# Nanobody mutations at the surface of a DUF5615 domain

The nanobody covers a mostly helical face of a bacterial DUF5615 domain-containing protein, where charged side chains lie among hydrophobic patches. All structures and outcomes here come from computational prediction, and none has been confirmed by experiment.

Target sequence: MTIALYMDEQVPKPITTGLRQRGVDVLTVQEDNHTGVLDPILLDRATELGRVIFSQDDDFLTEAHRRQAEGINFAGVIYTHQRNVSIGDCVRDLEVIAKASNPEDCANCVYYLPL

Starting nanobody: EVQLVESGGGVVQPGGSLRLSCAASGFTLSDYPMYWYRQAAGIERELIASIVRNGRTYYVKSVKGRFTISRDNSENTMYLQMNSLRAEDTGLYYCAKSKADYGYDDDYDDDEYDYWGQGTLVTVSS

Predicted starting complex, target first:
Amino acid sequence: MTIALYMDEQVPKPITTGLRQRGVDVLTVQEDNHTGVLDPILLDRATELGRVIFSQDDDFLTEAHRRQAEGINFAGVIYTHQRNVSIGDCVRDLEVIAKASNPEDCANCVYYLPL
Amino acid sequence: EVQLVESGGGVVQPGGSLRLSCAASGFTLSDYPMYWYRQAAGIERELIASIVRNGRTYYVKSVKGRFTISRDNSENTMYLQMNSLRAEDTGLYYCAKSKADYGYDDDYDDDEYDYWGQGTLVTVSS
Repeated sequence: MTIALYMDEQVPKPITTGLRQRGVDVLTVQEDNHTGVLDPILLDRATELGRVIFSQDDDFLTEAHRRQAEGINFAGVIYTHQRNVSIGDCVRDLEVIAKASNPEDCANCVYYLPL
Repeated sequence: EVQLVESGGGVVQPGGSLRLSCAASGFTLSDYPMYWYRQAAGIERELIASIVRNGRTYYVKSVKGRFTISRDNSENTMYLQMNSLRAEDTGLYYCAKSKADYGYDDDYDDDEYDYWGQGTLVTVSS
């Protein structure tokens, strides 16, 4: 099974488009009507939907690390600093994670791009 | 000028093996994530494997355990060792390079992020 993704509001649209063209299941914060929602609430929403969140916002790292330390379950976070990857690298690395991983591999974990 | 040239394709029987090569020029192959894709007739190109800068490898589930990606930095060449080949592995195999430009990447407004070779044909038939 492939991993379904939840794209943070600030993720560039070409990343979402590129992933969909490659057959990755993607839902954006905008499409889910959660624009402007605080990052911990978005992580809860992604977890409720069974989706791994992709974000360039280090607030998700802070919240993910807190949950790991406190034993609070979440579906997973994929993070990159905007200056560390191109759009093309994001698309390909996210495709790799989505197609090479199971949900249990991502649960309660943080993945960093570039891989 | 970036160029990627795939080779090593051929006809092989089920259970057989092939080794594909992706010769790179115009850049240092180990400085970039590199990818293998394949395309069967009537199907969109699909990712099968990648090797990232630190040498870590990733495989989609349909090839994991059968295919091994590697590289030889002295030859600036990436390889795909394909074992236990099946009929469904038939297709045109491409290597791909990201156009990755580390730092600011907010200027994306085109769909051209990859360099692709012309492909090498693998046919698995009895």

Numbering is sequential along each chain, without an antibody scheme. Residues belong to the binder unless labelled as the target's. Each round modifies the baseline, the best design so far, and its mutations carry forward only where stated.

## CDR3 and CDR2 across the helical face

Round 1 puts methionine in place of Tyr108, asparagine in place of Tyr113 and tryptophan in place of Asp114. Tyr108 grazes target Pro14, Tyr113 rests on target Ile87, and Asp114 forms salt bridges with target Arg22 and Arg92. Predicted affinity is lower. No reliable pose emerges, leaving the cause open.

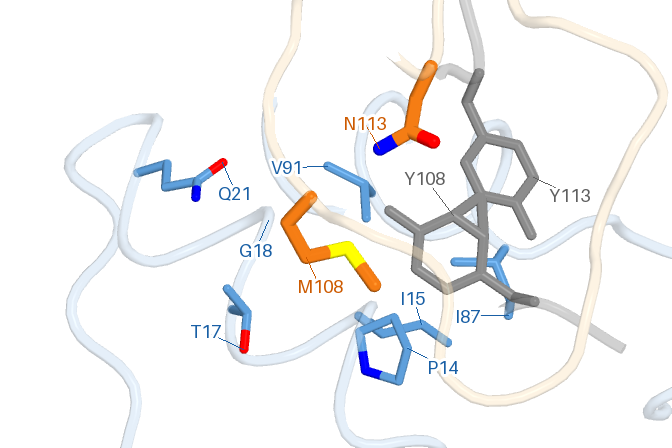
Methionine and asparagine (orange) in place of Tyr108 and Tyr113 (gray), overlaid on the baseline pose near target Pro14 and Ile87 (blue). Dashes in these pictures mark polar contacts in a single prediction; a bond that most other predictions lack is treated as absent in the text.

Round 2 tries lysine in place of both Arg53 and Tyr108, which make marginal contacts, and aspartate in place of Tyr58, which lies against target Val96 and Leu115. The modelled interface deteriorates. Placement is uncertain, perhaps because a carboxylate suits that hydrophobic patch poorly.

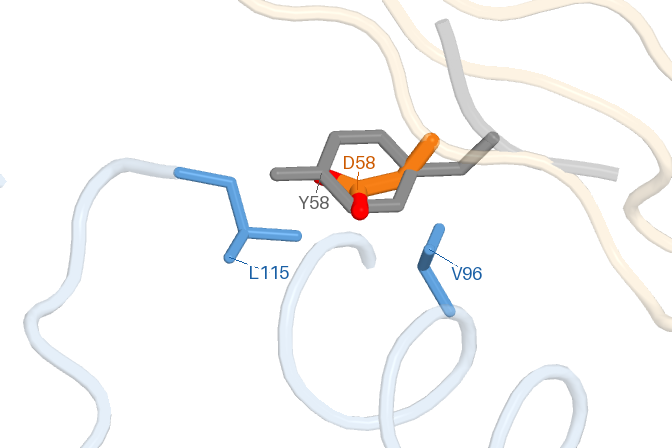
Aspartate in place of Tyr58, beside target Val96 and Leu115.

Round 3 sets threonine in place of Ser98, which hydrogen-bonds to target Asp89, tyrosine in place of the peripheral Asp105, and phenylalanine in place of the salt-bridging Asp114. Predicted affinity is essentially unchanged, so the baseline stays. Thr98 keeps the hydrogen bond, while Phe114 lies against target Arg22 and Arg92, possibly offsetting the lost salt bridges.

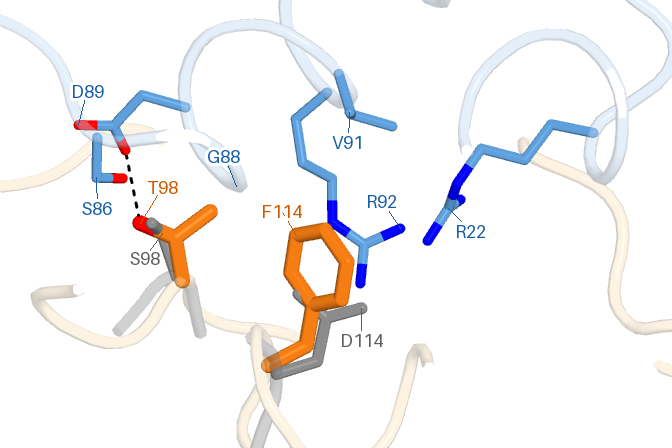
Threonine and phenylalanine in place of Ser98 and Asp114, near target Arg22, Asp89 and Arg92.

Round 4 introduces histidine in place of Val52, leucine in place of Tyr59 and asparagine in place of Asp109. Val52 contacts target Leu115, Tyr59 skims target Ala100, and Asp109 has no stable partner. Predicted affinity is much higher, and this becomes the baseline.

The new side chains add little contact, but the pose shifts. Lys61 and Lys64 gain hydrogen bonds to the backbone of target Lys99 and Ala100, while Tyr35 and Ser98 lose theirs to target Asp93 and Asp89. This reseating may explain the gain, which cannot be assigned to one mutation.

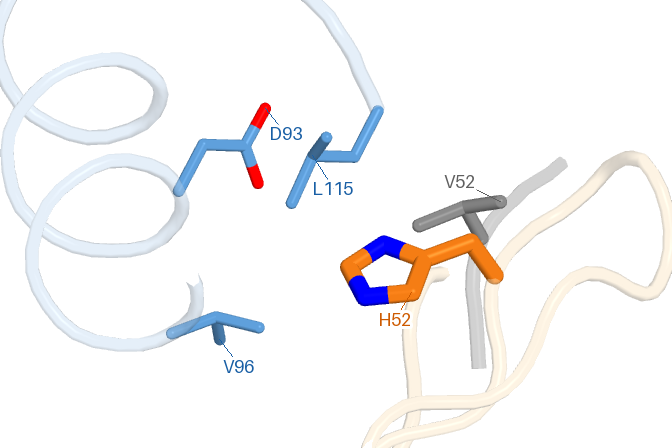
Histidine in place of Val52, near target Asp93, Val96 and Leu115.

## The central helix and the periphery

Round 5 puts tyrosine in place of both His52 and Glu112, and aspartate in place of Tyr104. His52 meets target Leu115, Tyr104 brushes target Ile87, and Glu112 has no lasting contact. The variant is less likely to bind, by the model. Tyr52 adds a hydrogen bond to target Asp93, so the cost may lie elsewhere, perhaps in the disengaged Asp104.

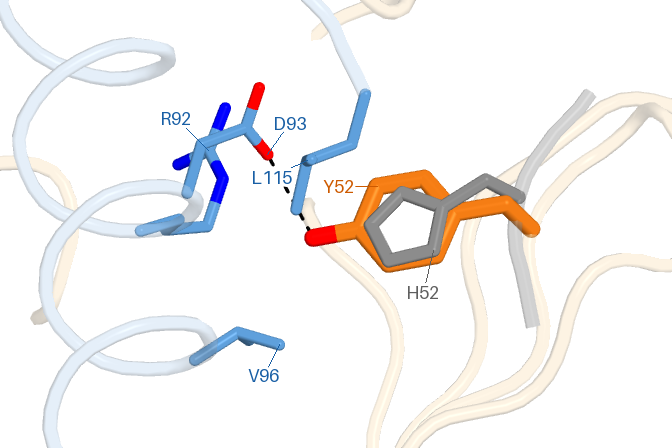
Tyrosine in place of His52, near target Asp93 and Leu115.

Round 6 tests glutamate in place of Tyr35 and Tyr113, both resting on target Arg92, and isoleucine in place of the unengaged Arg56. The modelled interface deteriorates sharply, with no dependable pose. Complementary charge may be a poor substitute for rings lying against this arginine.

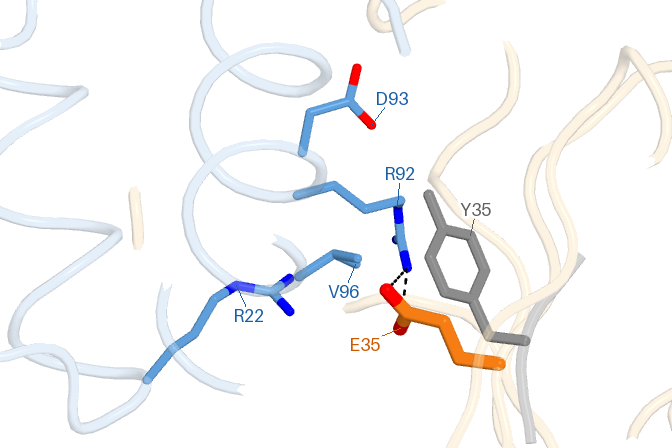
Glutamate in place of Tyr35, near target Arg92 and Asp93.

Round 7 has aspartate in place of Arg56, serine in place of Asn109 and asparagine in place of Glu112. Only Asn109 reaches the target, lightly, at its Gln21. Predicted affinity is lower. Ser109 loses that contact and Tyr108 takes it up, which hardly explains the decline.

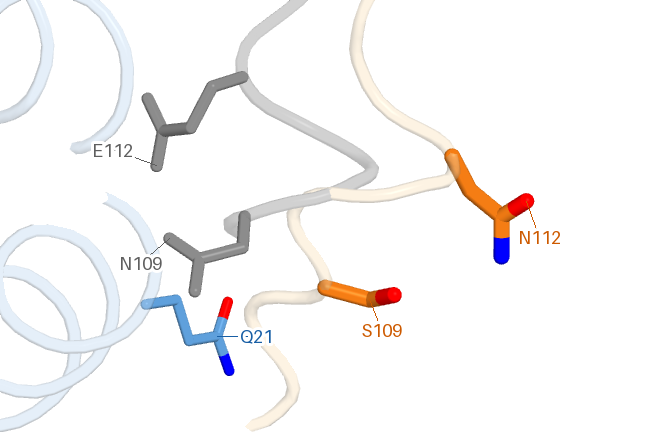
Serine and asparagine in place of Asn109 and Glu112, with target Gln21.

## The CDR3 loop and the CDR2 strand

Round 8 places tryptophan in place of Leu59, phenylalanine in place of Tyr104 and arginine in place of Asn109. The originals graze target Ala100, Ile87 and Gln21, respectively. By the model, binding is far less likely. Phe104 nestles among target Pro12, Ile15 and Ile87, but Lys64 loses its bond to target Ala100. Bulk at position 59 may disturb that edge.

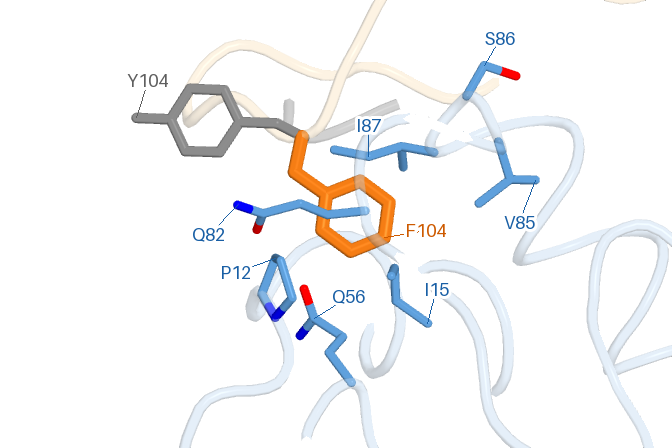
Phenylalanine in place of Tyr104, among target Pro12, Ile15 and Ile87.

Round 9 combines aspartate in place of Ser50, isoleucine in place of Asp106 and tryptophan in place of Tyr108. Ser50 skims target Val96, Asp106 skims target Pro14, and Tyr108 covers target Pro14, Gly18 and Val91. Predicted affinity is much lower, and the pose is unresolved. A charge beside valine or an oversized ring could be responsible.

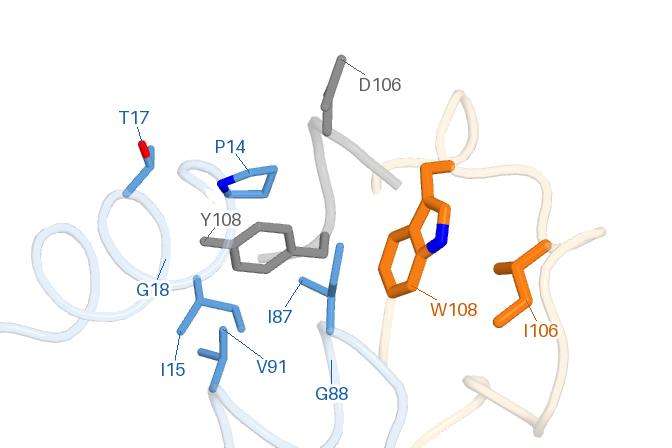
Tryptophan and isoleucine in place of Tyr108 and Asp106, overlaid on the baseline pose near target Pro14 and Gly18.

Round 10 uses tyrosine in place of both Leu59 and the unengaged Glu112, and serine in place of Asn109. Leu59 and Asn109 brush target Ala100 and Gln21. The modelled interface deteriorates. The binder shifts and Ser98 leaves target Arg92, a possible cost that the new rings add no contact to offset.

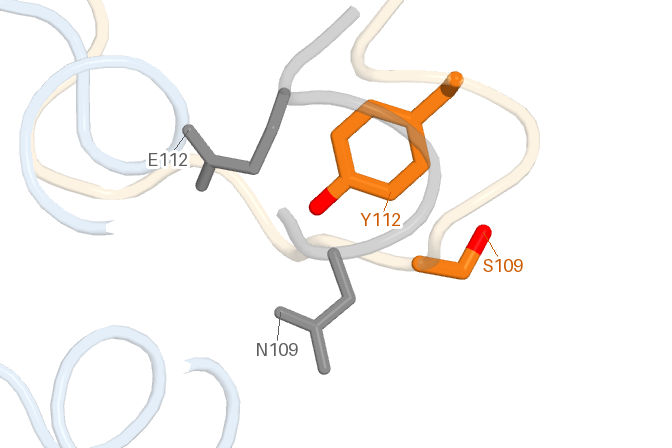
Tyrosine and serine in place of Glu112 and Asn109.

## The hydrophobic patches

Round 11 brings threonine in place of Ser50 and histidine in place of both Tyr58 and Tyr104. Tyr58 covers target Val96 and Leu115, whereas the others make only glancing contact. Predicted affinity is far lower, with no trustworthy pose. Histidine's smaller, polar ring may cover that patch less well.

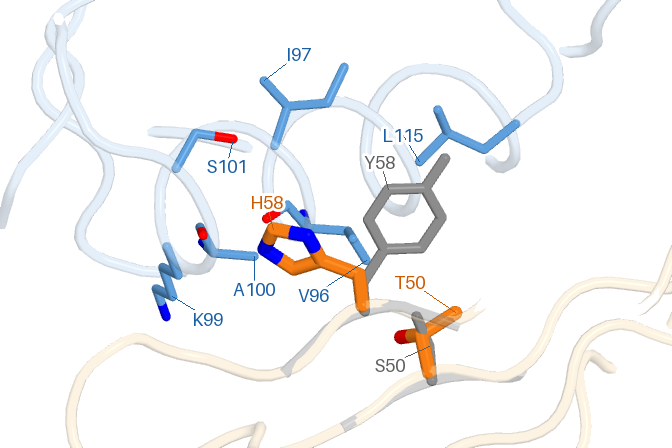
Histidine and threonine in place of Tyr58 and Ser50, overlaid on the baseline pose near target Val96 and Leu115.

Round 12 puts tryptophan in place of the unengaged Arg56, tyrosine in place of Gly103, near target Ile87, and asparagine in place of Tyr108, over target Pro14 and Gly18. The variant is much less likely to bind, by the model. It cannot be placed reliably, like every variant lacking Tyr108, suggesting that tyrosine fits the space left by the target's glycine.

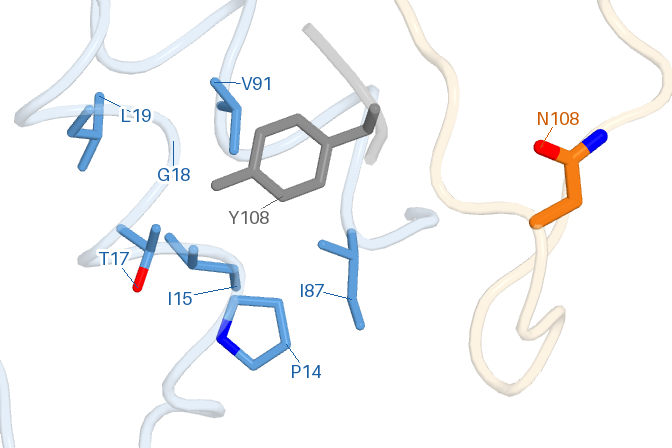
Asparagine in place of Tyr108, overlaid on the baseline pose near target Pro14, Gly18 and Val91.

Round 13 tries leucine in place of Tyr58, tyrosine in place of Leu59 and glycine in place of Asn109. The first sits on target Val96 and Leu115, and the others graze target Ala100 and Gln21. The modelled interface deteriorates greatly. No clear pose remains, hinting that hydrophobicity alone is insufficient at position 58.

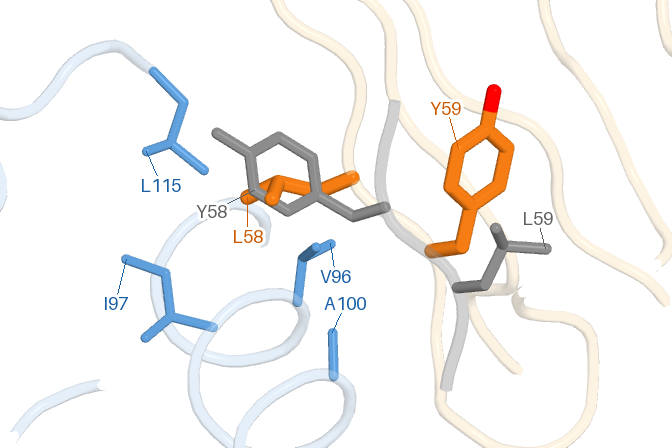
Leucine and tyrosine in place of Tyr58 and Leu59, near target Val96, Ala100 and Leu115.

Round 14 sets phenylalanine in place of Tyr58 on that same patch, with threonine in place of Ser98 and asparagine in place of Tyr113, both touching target Arg92. Predicted affinity is lower. Phe58 and Thr98 preserve their packing, while Asn113 disengages. Thinner coverage of the arginine may contribute, as may the missing hydroxyl at position 58.

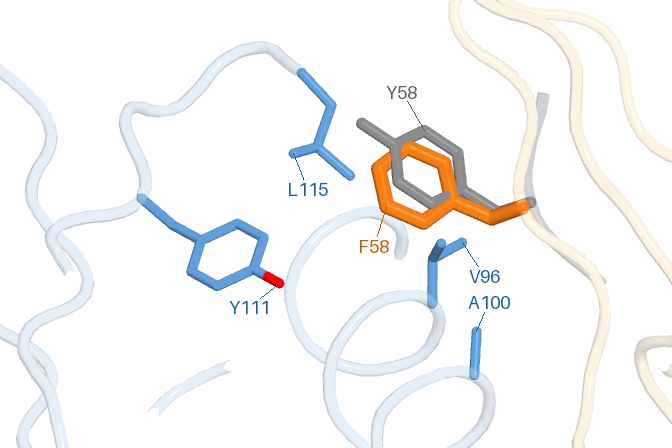
Phenylalanine in place of Tyr58, near target Val96, Ala100 and Leu115.

## The arginine pair and its surroundings

Round 15 introduces lysine in place of Asp105, arginine in place of Asp110 and glutamine in place of Asp114. None of these aspartates holds a stable contact in the baseline. The modelled interface improves, and all three mutations carry forward. Gln114 leans on target Arg92, Lys105 brushes target Pro14 and Ile87, and Arg110 lies against target Arg22 despite their like charges. Longer side chains may help by reaching surface that the aspartates miss.

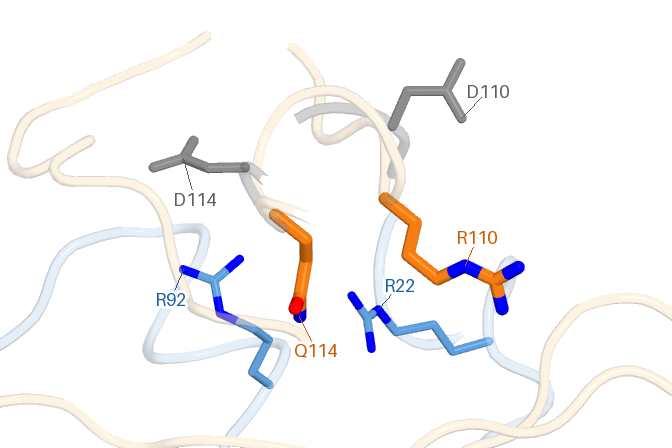
Arginine and glutamine in place of Asp110 and Asp114, beside target Arg22 and Arg92.

Round 16 tests tyrosine in place of Leu59, aspartate in place of Lys105 and asparagine in place of the unengaged Asp107. Leu59 skims target Ala100, and Lys105 skims target Pro14 and Ile87. Predicted affinity is much lower. The contacts scarcely change and offer no explanation.

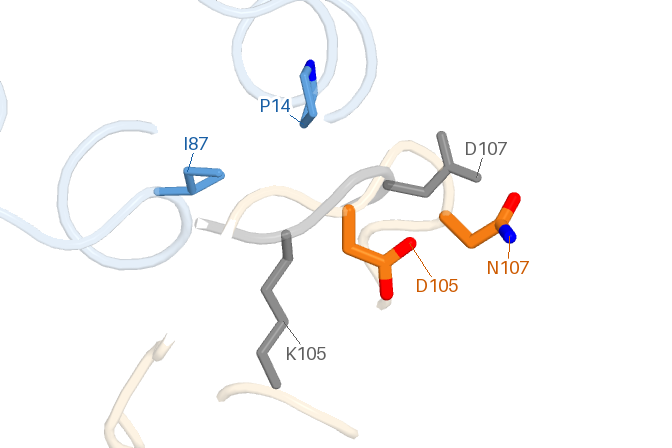
Aspartate and asparagine in place of Lys105 and Asp107, near target Pro14 and Ile87.

Round 17 puts tyrosine in place of both His52 and Gln114, and asparagine in place of Tyr113. His52 touches target Leu115, while Gln114 and the backbone of Tyr113 engage target Arg92. Predicted affinity is higher, and the mutations are kept. Tyr52 hydrogen-bonds to target Asp93, and Tyr114 lies against both target arginines, hydrogen-bonding to target Arg22. Since Tyr52 and Asn113 also occur in poorer variants, context seems to matter, with the ring at 114 perhaps compensating for the one lost at 113.

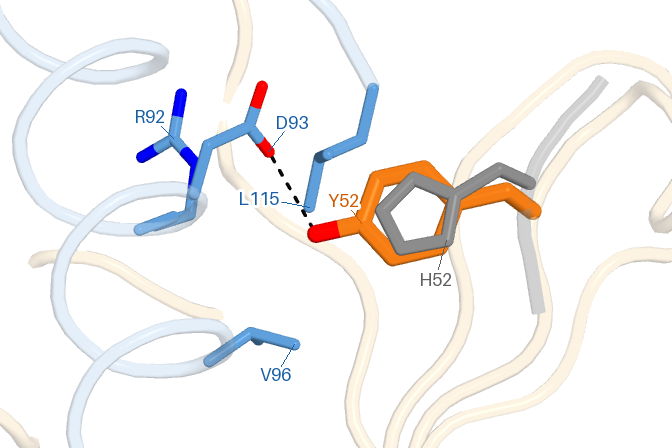
Tyrosine in place of His52, beside target Arg92, Asp93 and Leu115.

## The whole interface

The round 17 design ranks best overall, with a confidently modelled interface and much higher predicted affinity than the start.

Final nanobody: EVQLVESGGGVVQPGGSLRLSCAASGFTLSDYPMYWYRQAAGIERELIASIYRNGRTYLVKSVKGRFTISRDNSENTMYLQMNSLRAEDTGLYYCAKSKADYGYKDDYNRDENYYWGQGTLVTVSS

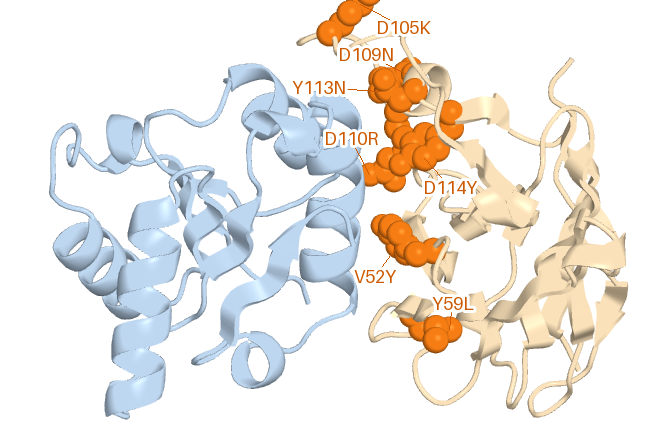
The final complex, with the target pale blue, the binder pale orange and side chains differing from the start as orange spheres.

The predictions favor aromatic cover for target Val96 and Leu115, supplied by Tyr58, with Tyr52 alongside offering a hydrogen bond to target Asp93. Around target Arg22 and Arg92, they favor broad packing from Tyr35, Tyr114 and Arg110, which also forms a salt bridge with target Glu95. The framework contributes too: Tyr37 hydrogen-bonds to target Glu95, Leu47 rests on target Val96, and Lys61 and Lys64 hold the target backbone.

Because mutations come in groups, individual preferences remain inferences. The predictions favor retaining Tyr108 and Asn109, and avoiding aromatic residues at 59, replacements for Tyr58, and acidic side chains at 35 or 50.